# A nanobody against a Burkholderiales Arm DNA-binding domain

The target was an Arm DNA-binding domain-containing protein from Burkholderiales.

Target sequence: MPKRVSELTALQLKSLKNGVHNVGGVKGLYFKKTNTQARFFLRYSDVSGRHDFSLGSYPQLSLSQARKAAFETWQQINSGKDPIRETEEER

Starting nanobody, numbered sequentially along the chain: QVQLVETGGGLVQPGGSLKLSCAASGSTYRISVIGWYRQAPGKQRELVATMARIVGPTSEDSVKGRFTISRDNAKNTVYLQMNSLKPEDTAVYYCNAEVAGRRLEDYWGQGTQVTVSS

Modelled complex:
């Protein structure tokens, strides 16, 4: 099957400039890089609006781990759960 | 809308231990990642360890095995247990919270000094 051109590879991720980048592989998965931080977040919308929800810091969270986390977060959203308020007790 | 207060810093001999605390208040249910950064004199601020809601704890390679991040959900508090401290761990340690919303926002505490010296 042909590989989607918009999906970033691990090598491409290392060379990204500061800013917000669509990572591909999972819908709504973004990478934000500044001089001091690099992190993945999931962008999704519900009845209360758009939400950016951080998944973790790069490189401690790898690209494959970020895609897995985003997929799991979508499973919560698609089941009607709210990741921001889910299970209270993660905090 | 999130406030962070660090405590637990101080002066310690090489090989010693400290436990830092970061107490969060405000809209804490919106915190998706919380953790610790440090900044030594003349250096850039660097990530030490984070606790993410989805993936759990991670830490920087240079401190792996020596520092452990943990949390107490009832107290909205995150801890950094620092063992086997070395002079190069000397820095101001900052708590950081990444808050979910229409856009990601970061909140920072005022920092707590850790000095490792004989």
């Amino acid at each position: 099957m042909p590989k989607r051109v918009s999906e970033l590879t691990a090598l491409q991720l290392k060379s990204l400039k500061n800013g917000v980048h669509n990572v591909g592989g999972v819908k709504g998965l973004y990478f934000k890089k500044t001089n001091t931080q690099a992190r993945f977040f999931l962008r999704y919308s519900d009845v209360s609006g758009r939400h950016d929800f951080s998944l973790g810091s790069y490189p401690q969270l790898s690209l494959s781990q970020a895609r897995k986390a985003a997929f799991e977060t979508w499973q919560q959203i698609n089941s009607g759960k709210d990741p921001i308020r889910e299970t209270e007790e993660e905090r | 809308q999130v406030q962070l207060v660090e405590t637990g810093g101080g002066l310690v001999q090489p090989g010693g231990s400290l436990k830092l605390s970061c107490a969060a208040s405000g809209s804490t249910y919106r915190i998706s990642v919380i953790g610790w950064y440090r900044q030594a004199p003349g250096k850039q601020r660097e990530l030490v360890a984070t606790m993410a809601r989805i993936v759990g704890p991670t830490s920087e390679d240079s401190v792996k095995g020596r520092f452990t991040i943990s949390r107490d959900n009832a107290k909205n508090t995150v801890y950094l247990q620092m063992n086997s401290l070395k002079p190069e761990d000397t820095a101001v340690y900052y708590c950081n919270a990444e808050v979910a919303g229409r856009r990601l926002e970061d909140y920072w505490g005022q920092g707590t000094q850790v000095t490792v010296s004989s």

All structures and effects on binding were computed by a model, and none was measured.

## CDR1 and its neighboring loops

Trial 1 made Y29V/A52M/G101R in the nanobody. Y29 had rested on target I84 and R85, A52 had grazed target L55, and G101 had shared a backbone hydrogen bond with target D52. The combination was predicted to destabilize the complex severely. The model found no reliable binding pose, so we could not tell which edit was responsible.

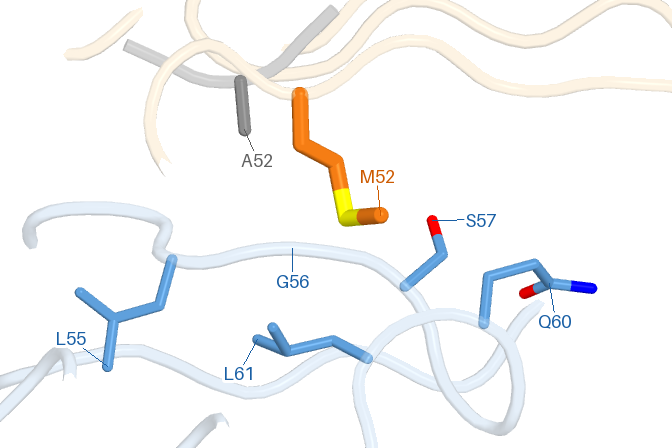
A52M near target L55, G56 and S57, with the old side chain gray, the new one orange and target residues blue. Each close-up shows one of several predicted models, with close polar atoms joined by dashes; the discussion ignores those that don't recur across predictions.

Trial 2 changed a single CDR1 residue, V33E, where the valine had leaned on target S54. This was predicted to stabilize the complex, and the variant became the current lead. The glutamate formed a salt bridge with target R39, hydrogen-bonded to target S54 and S57, and lay against target G56. A few contacts elsewhere disappeared, but placing a carboxylate among an arginine and two serines probably outweighed them, since valine could satisfy none of those polar groups.

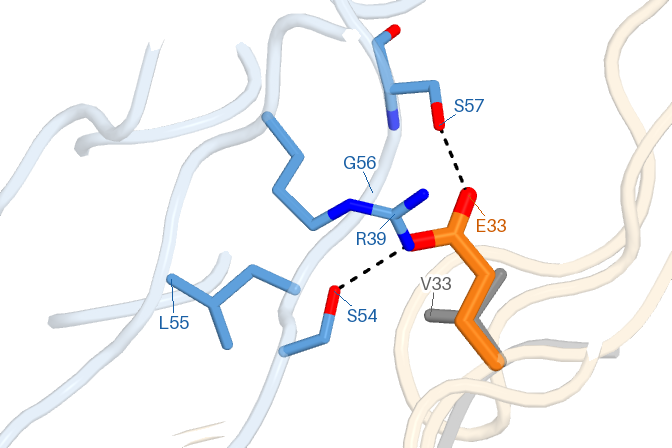
V33E beside target R39, S54, G56 and S57.

Trial 3 combined S32N/V55I/R102D. S32 had touched target F53 and S54 and hydrogen-bonded to the S54 backbone, V55 had sat on target L61, and R102 had bonded through its backbone to target R50. The prediction was that this would be highly damaging, so the current lead stood. I55 and D102 kept those contacts, whereas N32 lost the hydrogen bond. That loss was a plausible cause, though the three edits were not separated.

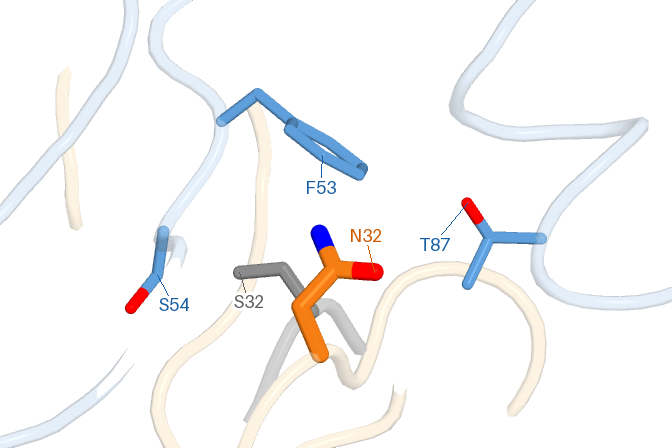
S32N next to target F53 and S54.

## CDR3 and the target's arginines

Trial 4 tried R102H alone. Besides making its backbone bond, the arginine had held a positive charge close to target R50. The edit was predicted to be tolerated, with no real gain, and was not kept. Histidine preserved the bond and lay against R50, but binder R103 now approached that same arginine, so one repulsion may simply have replaced another.

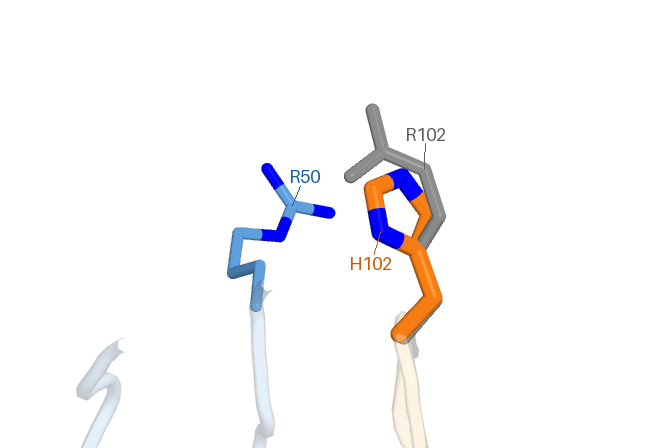
R102H alongside target R50.

In trial 5, N96Y replaced an asparagine that had hydrogen-bonded to target Q37. The predicted effect was neutral, and the current lead stayed. Tyrosine only brushed target Q37 and R39, which suggested that the original bond contributed little in this design.

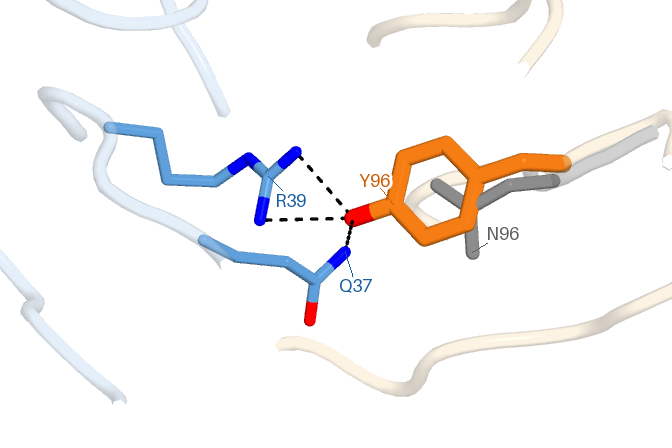
N96Y near target Q37 and R39.

## CDR2 and its partners in CDR3

Trial 6 paired T58P/R103E. T58 had rested against target Q60, while R103 had made only glancing contact with target R50 and D52. Together they were predicted to be advantageous, and both were carried forward. Each new residue touched much the same partners, while binder T50 gained a backbone hydrogen bond to target Q60 and binder N96 gained a hydrogen bond to target R39. Proline may have steadied CDR2, or the charge reversal may have eased repulsion near R50, but neither edit was tested alone.

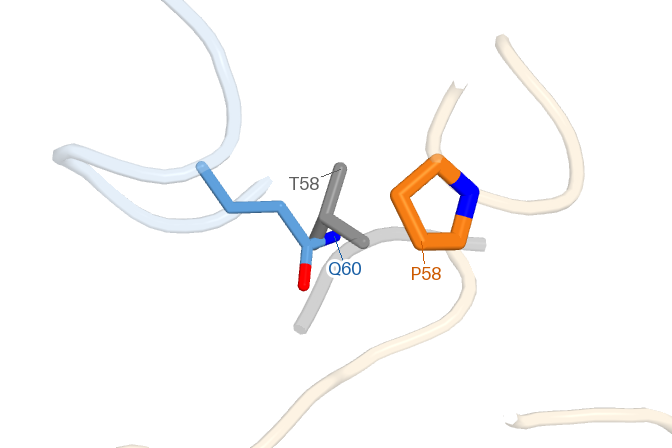
T58P against target Q60.

Trial 7 introduced R53K/I54M/E98D. R53 had hydrogen-bonded to the backbone of target P83 and I84, I54 had touched target F53, and E98 had contacted target S54 and formed a salt bridge with target R39. This set was predicted to stabilize the complex and became the current lead.

K53 kept the I84 bond and lay against target F53, and D98 preserved the salt bridge with a shorter side chain. M54 reached beyond F53 to target L55, T73 and Q76. A flexible, nonpolar methionine filling the space between strand and helix was an attractive explanation, although the gain belonged to the three edits together.

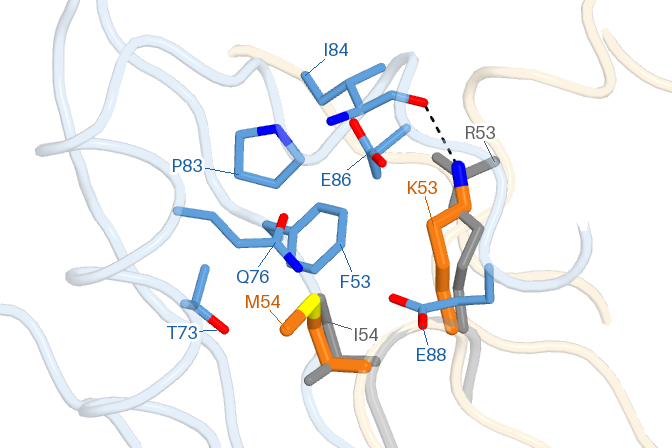
I54M and R53K near target F53, T73, Q76 and I84.

## Around target D52

Trial 8 tested G101R by itself, at the glycine whose backbone paired with target D52. It was predicted to be tolerated but no better, and the glycine stayed. The backbone bond survived, although binder L104 lost contact with target F53. The design was now different, but the result pointed suspicion for trial 1 toward Y29V or A52M.

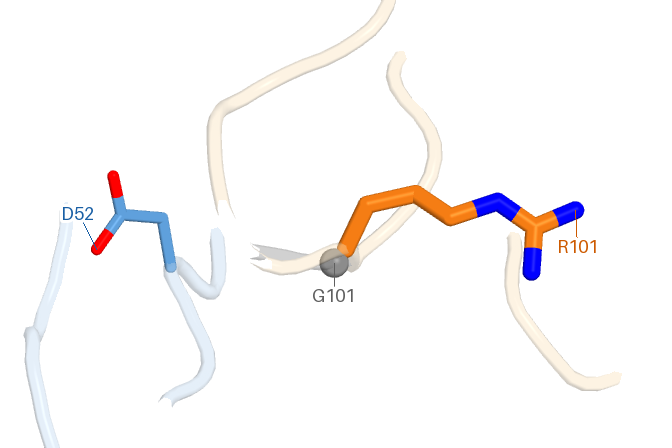
G101R beside target D52.

Trial 9 made Y29S/G101Y, replacing the ring that lay on target I84 and R85 and the glycine bonded to target D52. The pair was predicted to destabilize the complex and was dropped. Y101 kept the backbone bond, while S29 left both of its predecessor's partners and hydrogen-bonded to target E88. A small polar residue may have been a poor substitute for broad aromatic packing, though Y101 could also have contributed.

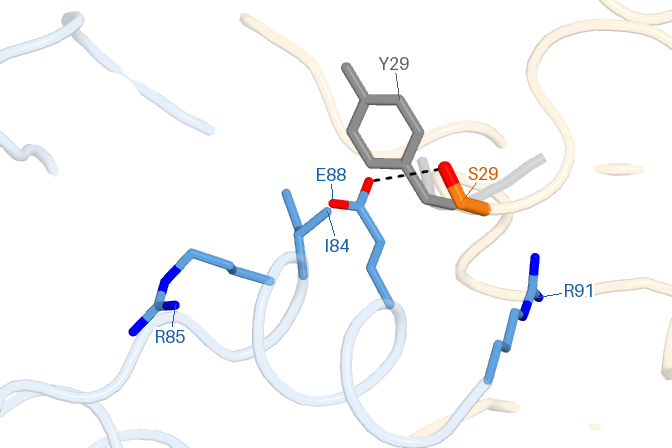
Y29S among target I84, R85 and E88.

Trial 10 put G101E at that same backbone contact with target D52. The model predicted a strongly damaging effect, leaving the current lead in place. Again the bond held and binder L104 lost target F53, just as with the tolerated arginine, so those contacts did not explain the difference. Charge was the likelier reason, because glutamate brought a second carboxylate into the neighborhood of D52.

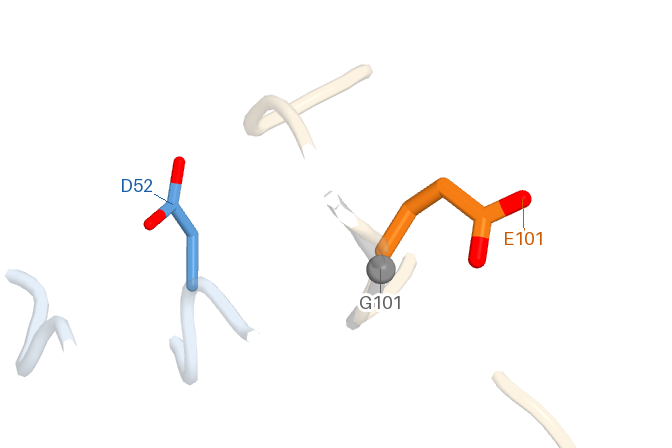
G101E beside target D52.

## The strand from target F53 to S57

Trial 11 combined E33Q/L104D. E33 had tied together target R39, S54 and S57, and L104 had nestled against target F41, D52 and F53. These edits were predicted to destabilize the complex greatly and were discarded. No dependable pose emerged. Either edit could have done harm, since one removed the charge of a salt bridge and the other put an acid into a largely aromatic site beside another acid.

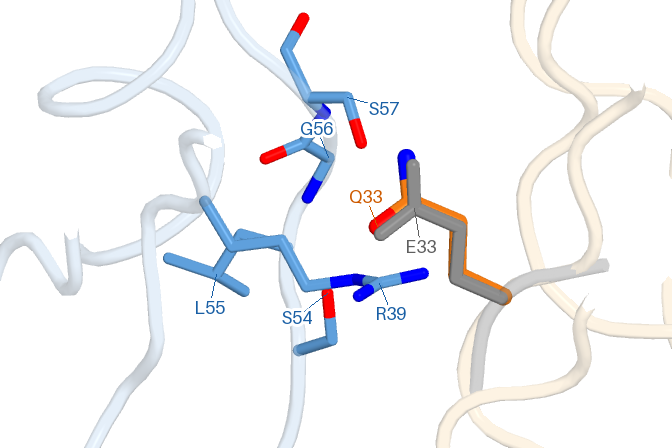
E33Q laid onto the earlier design's pose, near target R39, S54 and S57.

Trial 12 enlarged two alanines with A52V/A100L. A52 had skimmed target L55 and G56, and A100 had fitted against target F53 and I84. This too was predicted to be severely damaging and was set aside. The model could not place the nanobody with confidence. Crowding at either site was a reasonable guess, as an alanine may occupy all the room available.

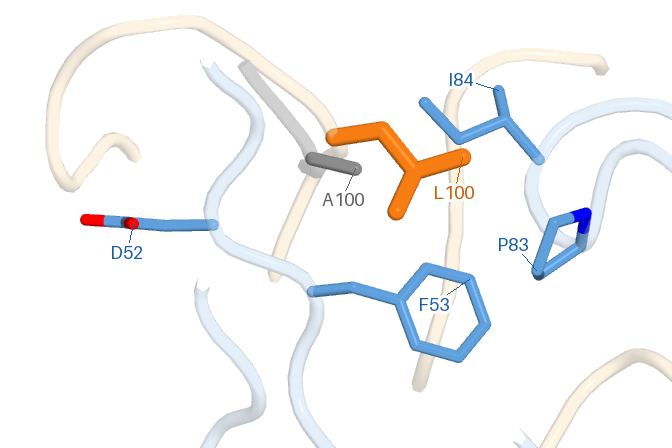
A100L laid onto the earlier design's pose, near target F53 and I84.

Trial 13 made only E33Y, replacing the glutamate that bridged to target R39 and bonded to target S54 and S57. A large destabilization was predicted, and E33 was retained. Tyrosine still hydrogen-bonded to R39 and S57, but the salt bridge and the S54 bond were gone, as was the bond from binder T50 to target Q60. Given that glutamate had also beaten valine, the site appeared to prefer a negative charge, although the ring's bulk may have added to the cost.

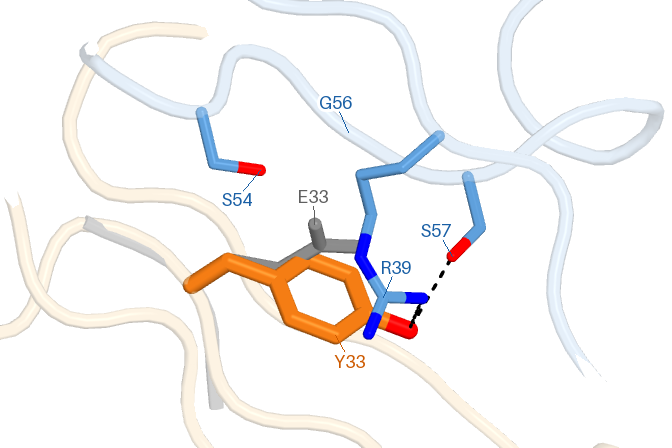
E33Y among target R39, S54, G56 and S57.

Trial 14 brought S32L/A100R/E103H. S32 had bonded to the target S54 backbone, A100 had touched target F53 and I84, and E103 had lightly contacted target R50 and D52. The variant was predicted to be very damaging and was not adopted. The nanobody shifted its pose: L32 met target L55, and R100 reached target F53, T87 and the S54 backbone. Binder E33 lost its salt bridge, and binder Y29 left target I84 and R85. Two bulky replacements may have pushed the binder out of register.

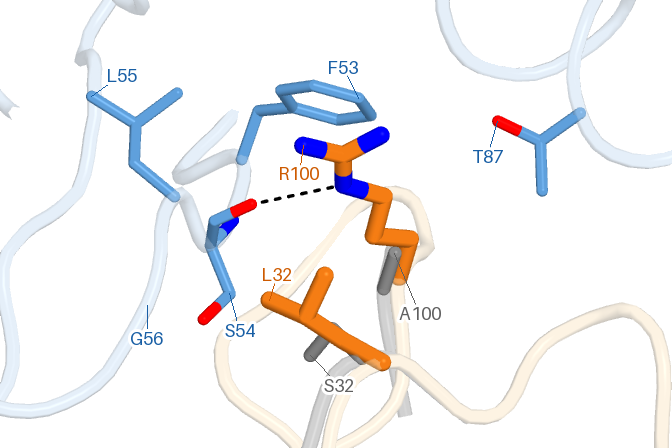
A100R and S32L near target F53, S54, L55 and T87, with the old binder laid onto the new pose.

## CDR3 and CDR2 across the interface

Trial 15 changed two charges with N96D/E103K. N96 had hydrogen-bonded to target Q37 and R39, and E103 had sat at the fringe of target R50 and D52. The pair was predicted to destabilize the complex sharply and was rejected. There was no trustworthy pose to inspect. Lysine may have repelled R50, or D96 may have crowded the binder acids already around R39, but both ideas were speculative.

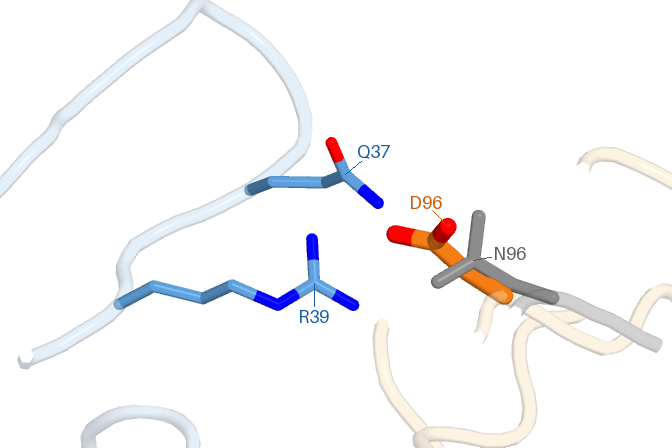
N96D laid onto the earlier design's pose, near target Q37 and R39.

Trial 16 tried K53R/D98N/G101I. K53 had contacted target F53 and the I84 backbone, D98 had formed a salt bridge with target R39, and G101 had paired with target D52. The set was predicted to be damaging, so the current lead remained. R53 and I101 kept those contacts, but N98 lost the salt bridge, and binder N96 and D106 lost their bonds to target Q37. Weakening this polar network was a likely cause, though no edit was isolated.

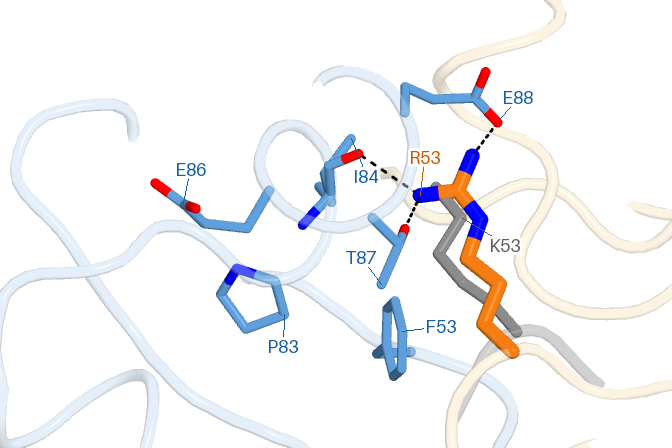
K53R near target F53, I84 and T87.

Trial 17 made V55G/A100L/G101D, at residues that had touched target L61, the target F53 and I84 pair, and target D52, respectively. The predicted destabilization was large, and the edits were dropped. No convincing pose was found. Each edit carried a possible liability: lost nonpolar packing at 55, extra bulk at 100, and an acid near D52, as in trial 10.

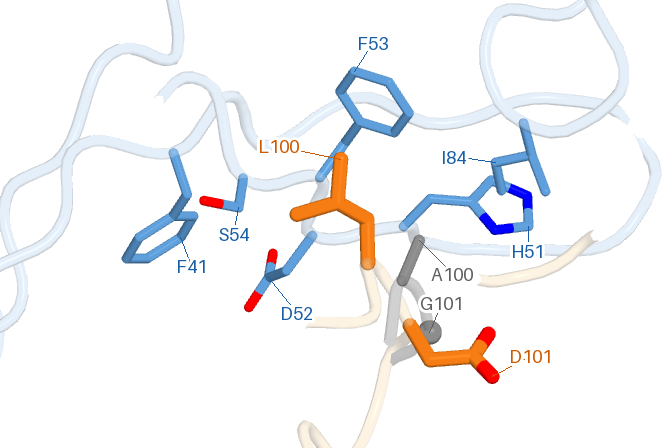
A100L and G101D laid onto the earlier design's pose, near target D52, F53 and I84.

Trial 18 combined T50V/A100Y/E103N. T50 had bonded through its backbone to target Q60, A100 had rested on target F53 and I84, and E103 had grazed target R50 and D52. The result was predicted to be highly damaging, and none was kept. The pose was again uncertain. Every variant with a larger residue at 100 had fared badly, which suggested a tight space, although each had carried other edits.

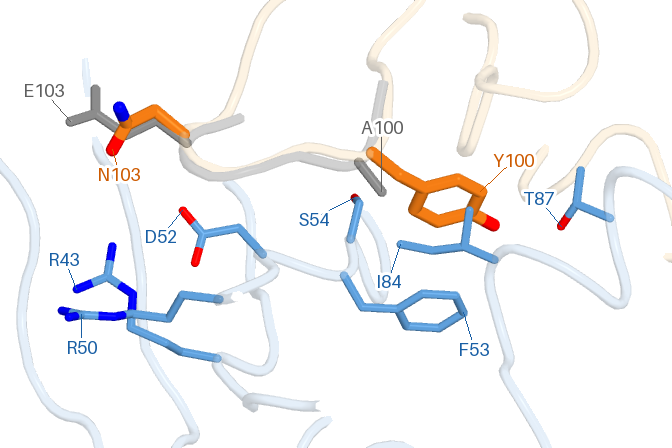
A100Y and E103N near target R50, D52, F53 and I84.

## What this target wants

The best design was the one from trial 7. It carried V33E/R53K/I54M/T58P/E98D/R103E and was predicted to be far more stable in complex than the starting nanobody, with a confidently modelled interface.

Final sequence: QVQLVETGGGLVQPGGSLKLSCAASGSTYRISEIGWYRQAPGKQRELVATMAKMVGPPSEDSVKGRFTISRDNAKNTVYLQMNSLKPEDTAVYYCNADVAGRELEDYWGQGTQVTVSS

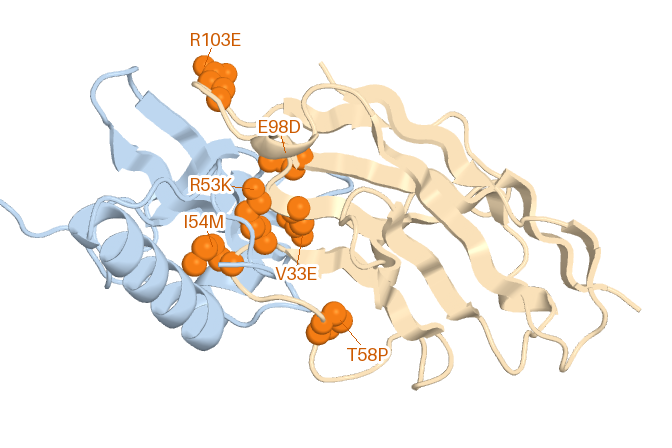
The whole final complex, with the target pale blue, the binder pale orange and the side chains that differ from the start as orange spheres.

The predictions favored acids around target R39. The clearest case was binder E33, which also bonded to target S54 and S57, and it was joined by the salt bridges of binder D98 and D106.

Around target F53 and I84, the favored design packed nonpolar side chains, namely binder Y29, M54 and L104, with V55 on target L61 nearby. It kept binder S32 and A100 small, and used binder K53 to reach the target I84 backbone. Binder G101 and R102 held target D52 and R50 through their backbones, and each accepted a substitute without gain. Binder P58 and E103 were supported only as a pair.

On the strength of single edits, the predictions argued against an acid at binder position 101 and against trading E33 for tyrosine. Less certainly, from combined edits, they discouraged enlarging binder positions 32, 52 or 100, shrinking Y29, neutralizing E33 or D98, and putting an acid in place of L104.